Biochemist: The target is a DUF3168 domain-containing protein from Laribacter hongkongensis: MASPEEKLVAAVSPLCAGRLFPDFAPLGTLRPYAIWQQVGGTDVVFVDGDTADQLGVRFQIEVWADTRQQASMLMRQIAATLSAPPVLAESQGGAAARTDDANLRGSMQDFIIWGDA

The starting antibody Fv, with heavy (HC) and light (LC) chains each numbered sequentially: VH: DVQLQESGPSLVKPSQTLSLTCSVTGDSITRGFWSWIRKFPGNRLEYMGYVWLFGITYYNPSLKSRISITRDTSKNQYYLDLNSVTTEDTATYYCANTFRGYWGQGTLVTVSA VL: DIVLTQSPATLSVTPGNSVSLSCRASQSVYIELHWYQQKSHESPRLLIKFASILESGIPSRFSGSGSGTDFTLSINSVETEDFGMYFCQQVYGDDFTFGGGTKLEIK

A model of the two together, with the target as the first chain:
């Protein structure tokens, strides 16, 4: 009975000590942290013999850390957790390395998560 | 089954360091967040801090430089050091993994001359 | 800092009746809110995680709802073993704070 967004938050927030934010992290957020965004369309799937609807939502998750090792390891943990029950997310490509103007190290990866509408 | 057990002194004098050990069985402390939480007289709970993968720590700002949380992964133990204690640090101290719902039984530490 | 305000401070109820306990956050914590029960001389017991997910082994008469700033723990048909303290905890952002608690007692 959980939406895709609720599944994402419940799975990922424990991995980053609650530092999981939609769109952007507040100024001064301790590292490492993660942000998430919906980056793709929303699919509706009818269940055979049932009128219940499912949503498939594509999320992009970015992890930001002080070192490449921290960013990579945290993203691997996120991907492993999202791919397992109960979420069973579909990973979309491999993690991409990022840097920003604050000399932080990022990792970015997309996931499709299915849940209730 | 995962079990957490606090150990250490039950009485500490003002200005000394309070040192506690949490022994964990049934899970590895190399995964997740391993915390210290205390309960003051009057039922107020305070989250003190945690240690995480790579040894990354978080400390409650109210405890600032007085607190240190460390671990020994070979013993599957993690530790609390709270420096310069006062009588206001008298509390029941818990080790916990709150995201997983694991708590130790708690140990009362009294700070008294 | 995120402040959690629990109300009421004390709630008196006759066993068999239903109750709701409130936790209000000073800013949005989305669904990152846990509920604990603590009886005298015991460790806290996790009841509800992420606002609404019932922890394994907790009776189904317990339920949680809410998101953002307003959260409710509901107990349908209170039983005598349910009396004690109830705390909410937020796990959003940089610090984890607890509410001041609600004491559930027999009327």
């Amino acid at each position: 009975m959980a939406s895709p967004e609720e599944k994402l938050v419940a799975a990922v927030s424990p991995l980053c000590a609650g530092r999981l934010f939609p769109d952007f992290a507040p100024l001064g957020t301790l590292r490492p942290y993660a942000i998430w965004q919906q980056v793709g369309g929303t699919d509706v799937v009818f269940v055979d013999g049932d009128t219940a609807d499912q949503l498939g939502v594509r999320f992009q998750i970015e992890v930001w850390a002080d070192t490449r090792q921290q960013a990579s390891m945290l993203m691997r943990q996120i991907a492993a957790t999202l791919s397992a029950p109960p979420v069973l997310a579909e990973s979309q490509g491999g993690a991409a390395a990022r840097t920003d103007d604050a000399n932080l190290r990022g990792s970015m990866q997309d996931f499709i998560i299915w849940g209730d509408a | 089954d995962v079990q957490l057990q606090e150990s250490g002194p039950s009485l500490v004098k003002p200005s000394q360091t309070l040192s506690l050990t949490c022994s964990v069985t049934g899970d590895s402390i190399t995964r997740g967040f391993w915390s210290w939480i205390r309960k003051f007289p009057g039922n107020r709970l305070e989250y003190m801090g945690y240690v995480w993968l790579f040894g990354i720590t978080y400390y409650n700002p109210s405890l600032k430089s007085r607190i240190s949380i460390t671990r020994d992964t070979s013993k599957n133990q993690y530790y609390l050091d709270l420096n310069s204690v006062t009588t206001e640090d008298t509390a029941t101290y818990y080790c916990a993994n709150t995201f997983r719902g694991y708590w130790g039984q708690g140990t009362l530490v009294t700070v008294s001359a | 800092d995120i402040v959690l305000t629990q109300s009421p401070a004390t709630l008196s109820v006759t066993p068999g009746n239903s109750v709701s306990l409130s936790c209000r956050a000073s800013q949005s914590v989305y669904i990152e809110l846990h509920w604990y029960q603590q009886k005298s001389h015991e460790s806290p017991r996790l009841l509800i995680k992420f606002a609404s997910i019932l922890e394994s082994g907790i009776p189904s008469r317990f339920s949680g709802s809410g998101s953002g700033t307003d959260f409710t723990l509901s107990i349908n048909s209170v039983e005598t073993e349910d009396f004690g303290m109830y705390f909410c905890q937020q796990v959003y952002g940089d610090d984890f704070t607890f509410g001041g608690g609600t004491k559930l007692e027999i009327k």

Every structure and binding outcome here is computed, not measured.

Which way does predicted affinity move with LC E32K?

Structural biologist: Sharply downward. In CDR-L1, Glu32 lies against target Val9 and hydrogen-bonds to target Ser13. With lysine, no reliable complex emerges, perhaps because its amine cannot accept that bond.

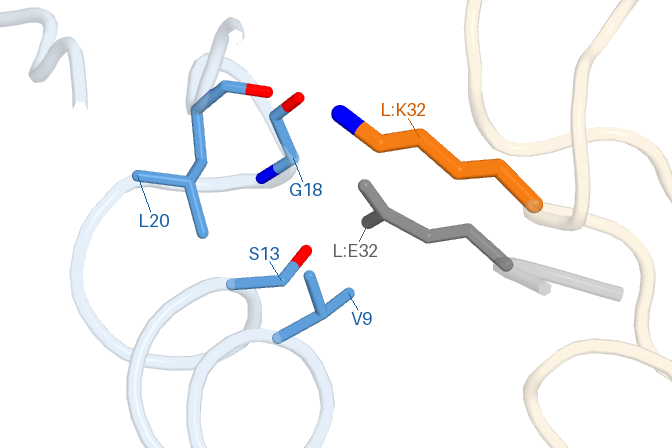
LC E32K overlaid on the earlier pose near target Val9 and Ser13, with the old side chain gray, the new orange and the target blue. These views use one predicted model apiece and draw its polar contacts as dashes; some don't hold up in repeat predictions, and the text doesn't count them.

Biochemist: Is LC I53V with LC Y92M predicted to strengthen, weaken or leave binding unchanged?

Structural biologist: Weaken it greatly. Ile53 only grazes target Ala10, while Tyr92 in CDR-L3 rests on target Phe21. The mutant has no dependable pose. Losing that aromatic pairing is a plausible cause, though the replacements come together.

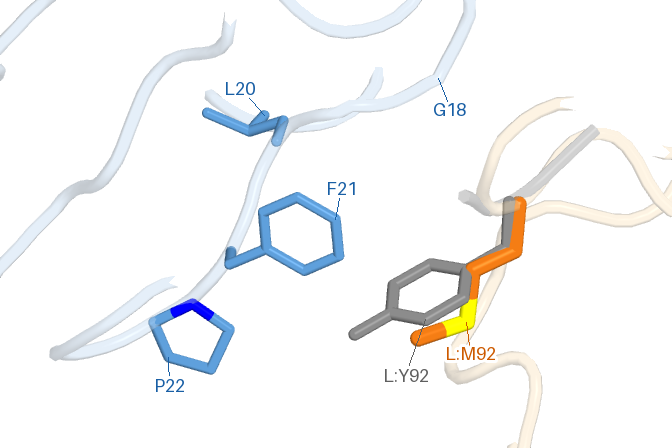
LC Y92M near target Phe21 and Pro22.

Biochemist: Is LC Y30N a stronger predicted binder than the running best?

Structural biologist: No, far weaker. Tyr30 in CDR-L1 covers Val9 on a target helix, and with asparagine the docking becomes uncertain. A small polar amide is probably a poor partner for that hydrophobic side chain.

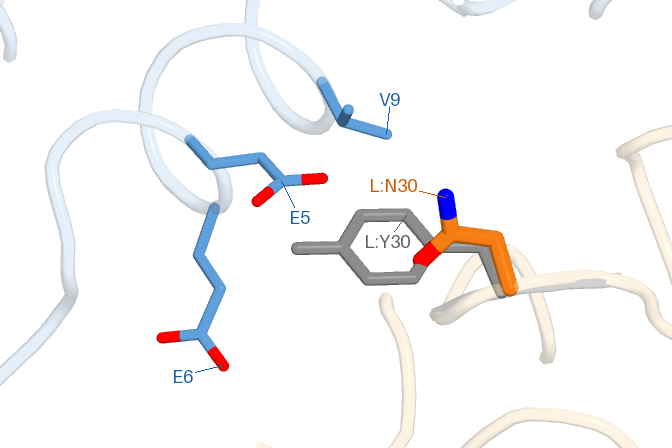
LC Y30N overlaid on the earlier pose near target Glu6 and Val9.

Biochemist: What would you anticipate from HC F54N with LC D94L?

Structural biologist: A decline in predicted binding. Phe54 in CDR-H2 lies across the target's helical Gln69, Gln70 and Met73, whereas asparagine just brushes the glutamines. Leu94 makes fuller contact with target Arg19 and Leu30 than aspartate does, but that apparently cannot offset the losses.

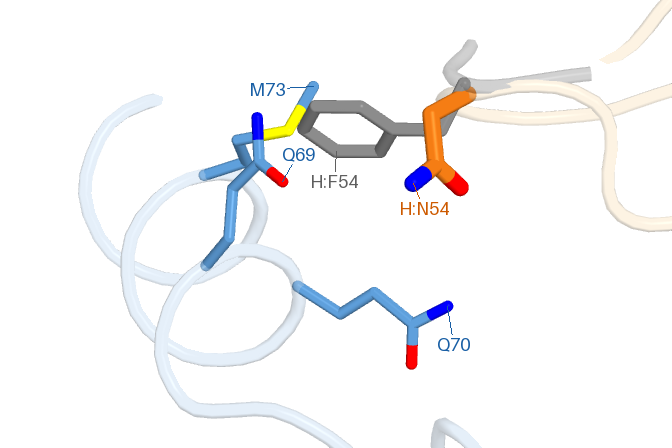
HC F54N near target Gln69, Gln70 and Met73.

Biochemist: With HC F99L and LC Y30K, is the modelled complex more or less stable?

Structural biologist: Much less stable. Phe99 in CDR-H3 sits on target Pro14 and Ala17, and Tyr30 on target Val9. With both rings gone, no convincing pose remains, and either loss could be responsible.

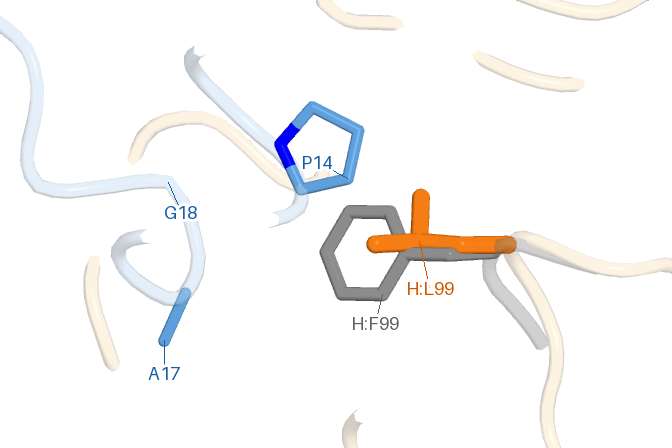
HC F99L overlaid on the earlier pose near target Pro14 and Ala17.

Biochemist: What happens to binding with LC Y30R and LC F50L?

Structural biologist: Predicted binding falls steeply. Phe50 in CDR-L2 spans target Ala10, Ser13 and Pro14, along the helix that Tyr30 touches. The mutant cannot be placed reliably, suggesting this helix prefers broad rings at one or both positions.

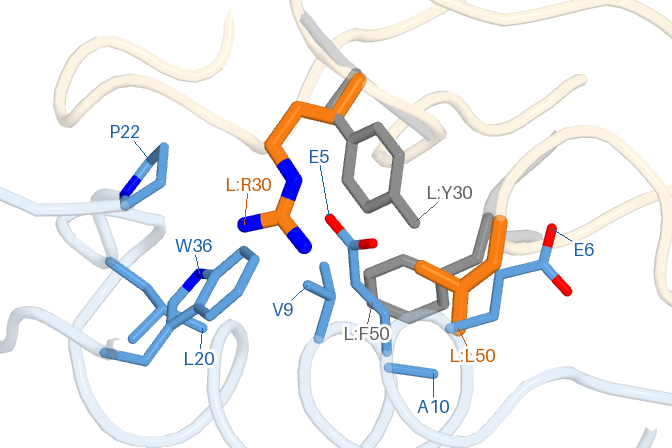
LC F50L and Y30R overlaid on the earlier pose near target Val9 and Ala10.

Biochemist: Where does LC F96H take the affinity?

Structural biologist: Strongly upward in the prediction, making this the running best. Phe96 in CDR-L3 simply leans on Ala17 in a target loop. Histidine keeps that contact and hydrogen-bonds to the alanine's backbone, while LC Asp94 gains a bond to target Leu30's backbone. A polar ring seems to satisfy backbone groups that phenylalanine cannot.

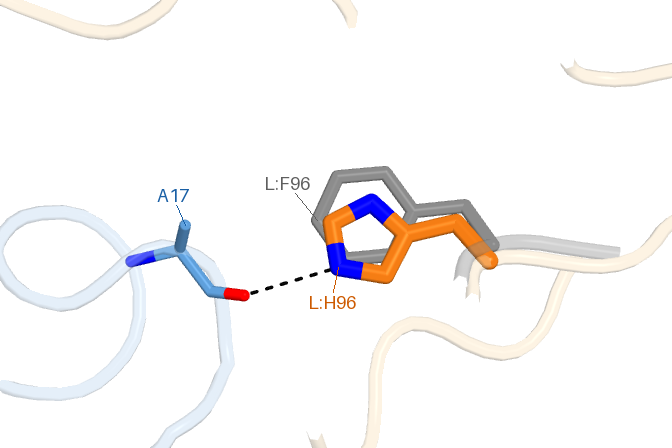
LC F96H beside target Ala17.

Biochemist: On that background, how would you classify HC F54Y with LC Y30P?

Structural biologist: As a weaker predicted binder. Tyr54 adds a hydrogen bond to target Gln69 but gives up target Met73, and Pro30 loses target Val9. The lost nonpolar contacts may outweigh the new bond.

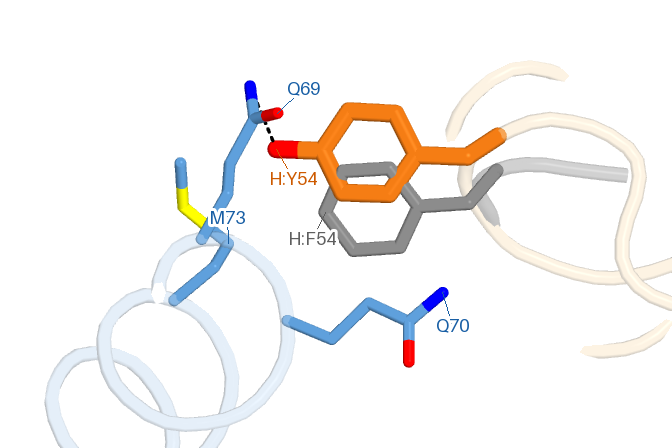
HC F54Y near target Gln69, Gln70 and Met73.

Biochemist: Does LC Y30N with LC Y92T bind more strongly than the running best?

Structural biologist: No, it is predicted to be far weaker. The rings facing target Val9 and Phe21 both go, and no trustworthy pose results. Y30N is already very damaging alone, so this says little about Thr92.

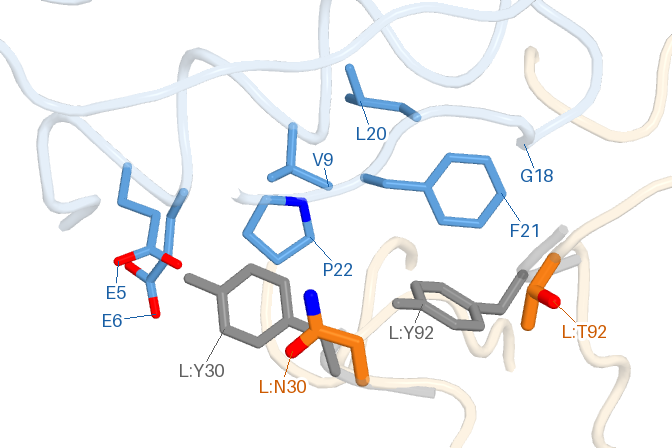
LC Y92T and Y30N near target Val9 and Phe21.

Biochemist: What do you expect of HC Y50I with LC I53F?

Structural biologist: Essentially no change in predicted binding, so neither is kept. Ile50 loses tyrosine's hydrogen bond to target Arg19 and most of its contact with target Ala17, and LC Asp94 releases target Leu30. The larger Phe53, however, reaches target Ala2, Glu6 and Ala10. Gains and losses may cancel.

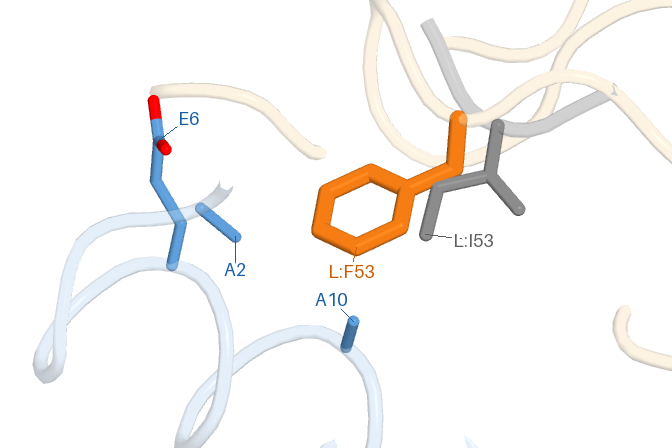
LC I53F near target Ala2, Glu6 and Ala10.

Biochemist: How stable is the complex with LC Y92F and LC G93T?

Structural biologist: Far less stable, as modelled. Phe92 loses target Phe21, Thr93 loses glycine's backbone-to-backbone hydrogen bond with target Gly18, and LC Asp94 loses its bond to target Leu30. A branched residue at 93 might distort CDR-L3, though the missing tyrosine hydroxyl could also matter.

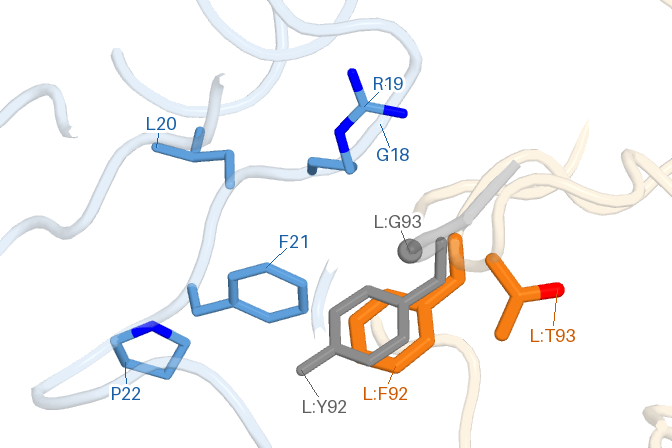
LC Y92F and G93T near target Gly18 and Phe21.

Biochemist: Suppose HC F99Y and LC D94F go in. What happens?

Structural biologist: Predicted binding stays put, and the running best stands. Tyr99 keeps target Pro14 and trades target Ala17 for a hydrogen bond to target Ser13. Phe94 surrenders aspartate's salt bridge to target Arg19 and bond to Leu30, instead lying against both and Thr29. These exchanges appear to balance.

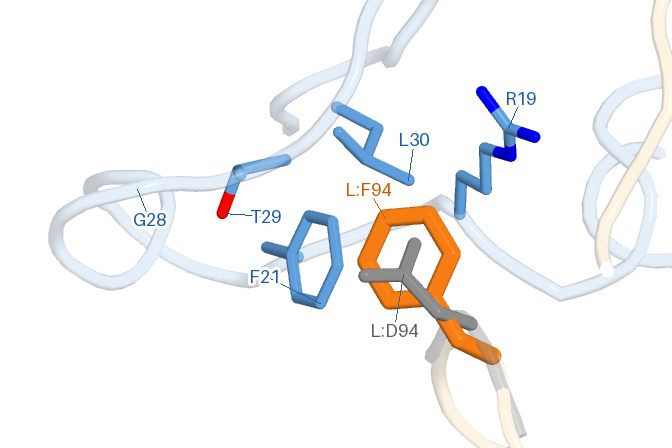
LC D94F near target Arg19, Thr29 and Leu30.

Biochemist: Which way does affinity go with HC I56T and LC Y30R?

Structural biologist: Far downward, by prediction. Thr56 loses isoleucine's contact with target Pro32, and Arg30 leaves target Val9, merely skimming Phe21, Pro22 and Pro26. LC Glu32 also loses its bond to target Ser13. Both replacements put polar groups where nonpolar contact seems useful.

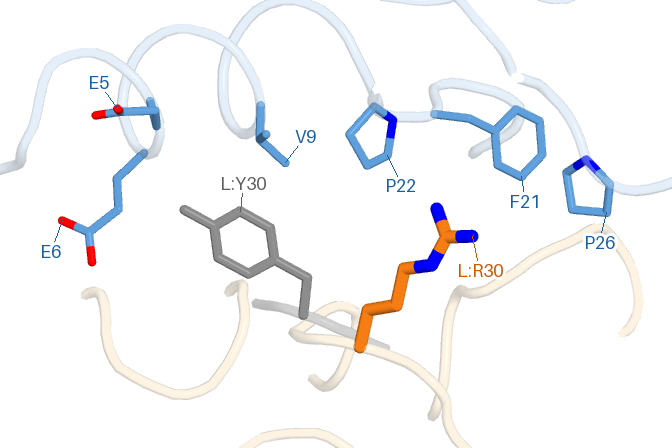
LC Y30R near target Val9, Phe21, Pro22 and Pro26.

Biochemist: Stronger, weaker or unchanged for LC Y30F with LC G93A?

Structural biologist: Weaker, the prediction says. Phe30 still covers target Val9, but Ala93 loses the bond to target Gly18, and LC Asp94 its bond to target Leu30. The Thr93 mutant loses both too, suggesting this turn needs glycine, although neither replacement appears alone.

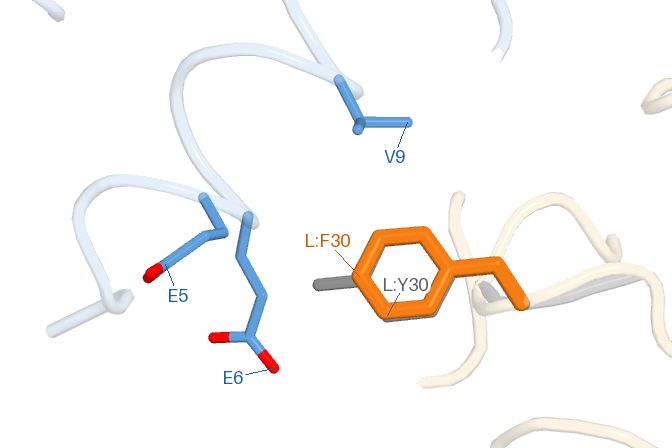
LC Y30F near target Glu6 and Val9.

Biochemist: Does HC F54G with LC I31Y beat the running best?

Structural biologist: No, its predicted binding is weaker. Tyr31 touches target Glu6 and Val9 just as isoleucine does. Gly54, with no side chain, abandons target Gln69, Gln70 and Met73, which is the likelier cost.

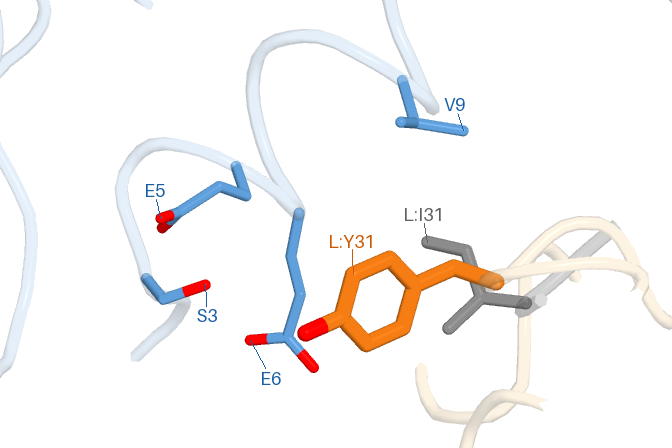
LC I31Y near target Glu6 and Val9.

Biochemist: What would you anticipate from LC S52K with LC V91T?

Structural biologist: An improvement in predicted binding, so both are kept. Ser52 in CDR-L2 has no lasting target contact, whereas the long, positive lysine forms a salt bridge with target Glu6. Thr91, like valine, only skims target Ala17 and Gly18. The bridge is the likelier explanation, but it is not isolated.

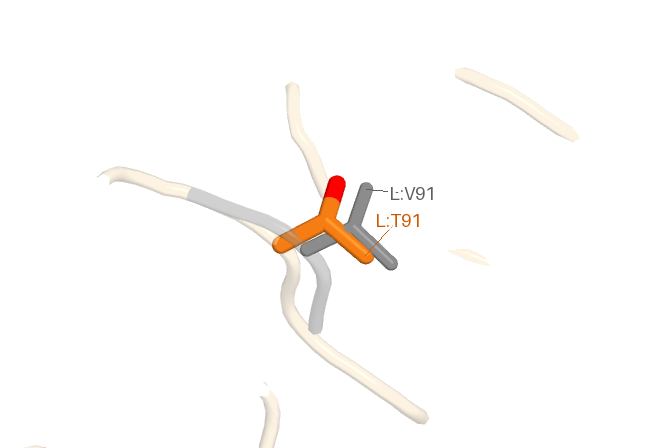
LC V91T, with no target residue close enough to draw.

Biochemist: Which design comes out best overall?

Structural biologist: The one carrying LC S52K, V91T and F96H, predicted to bind far better than the start: VH: DVQLQESGPSLVKPSQTLSLTCSVTGDSITRGFWSWIRKFPGNRLEYMGYVWLFGITYYNPSLKSRISITRDTSKNQYYLDLNSVTTEDTATYYCANTFRGYWGQGTLVTVSA VL: DIVLTQSPATLSVTPGNSVSLSCRASQSVYIELHWYQQKSHESPRLLIKFAKILESGIPSRFSGSGSGTDFTLSINSVETEDFGMYFCQQTYGDDHTFGGGTKLEIK

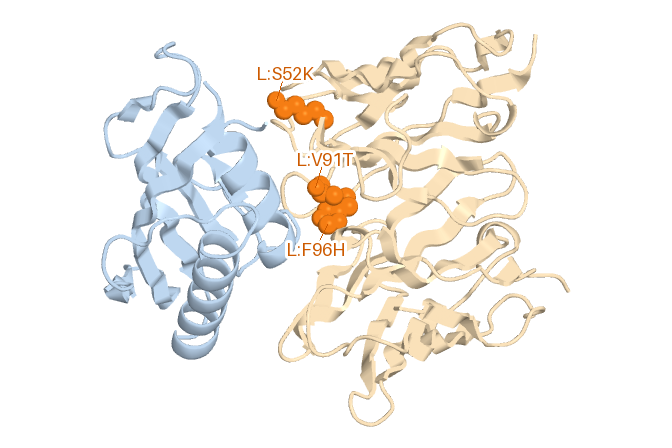
The final complex, with the target pale blue, the binder pale orange and the changed side chains as orange spheres.

Biochemist: What does this target want from a binder?

Structural biologist: The predictions favor aromatic cover on its helices: LC Tyr30 on Val9, LC Phe50 along Ala10 to Pro14, an HC ring at 99 on Pro14, and HC Phe54 on Gln69, Gln70 and Met73. LC Tyr92 adds a ring against the target's strand residue Phe21.

They also favor well-placed polar partners: LC Glu32 for target Ser13, LC His96 and Gly93 for the backbone of target Ala17 and Gly18, and probably LC Lys52 for target Glu6. HC Tyr50 and LC Asp94 engage target Arg19 but can be exchanged alongside other replacements.

They argue against lysine at LC 32 and asparagine at LC 30. Less certainly, since the evidence comes from paired replacements, they disfavor removing the other helix-covering rings, replacing LC Tyr92 or adding a side chain at LC 93.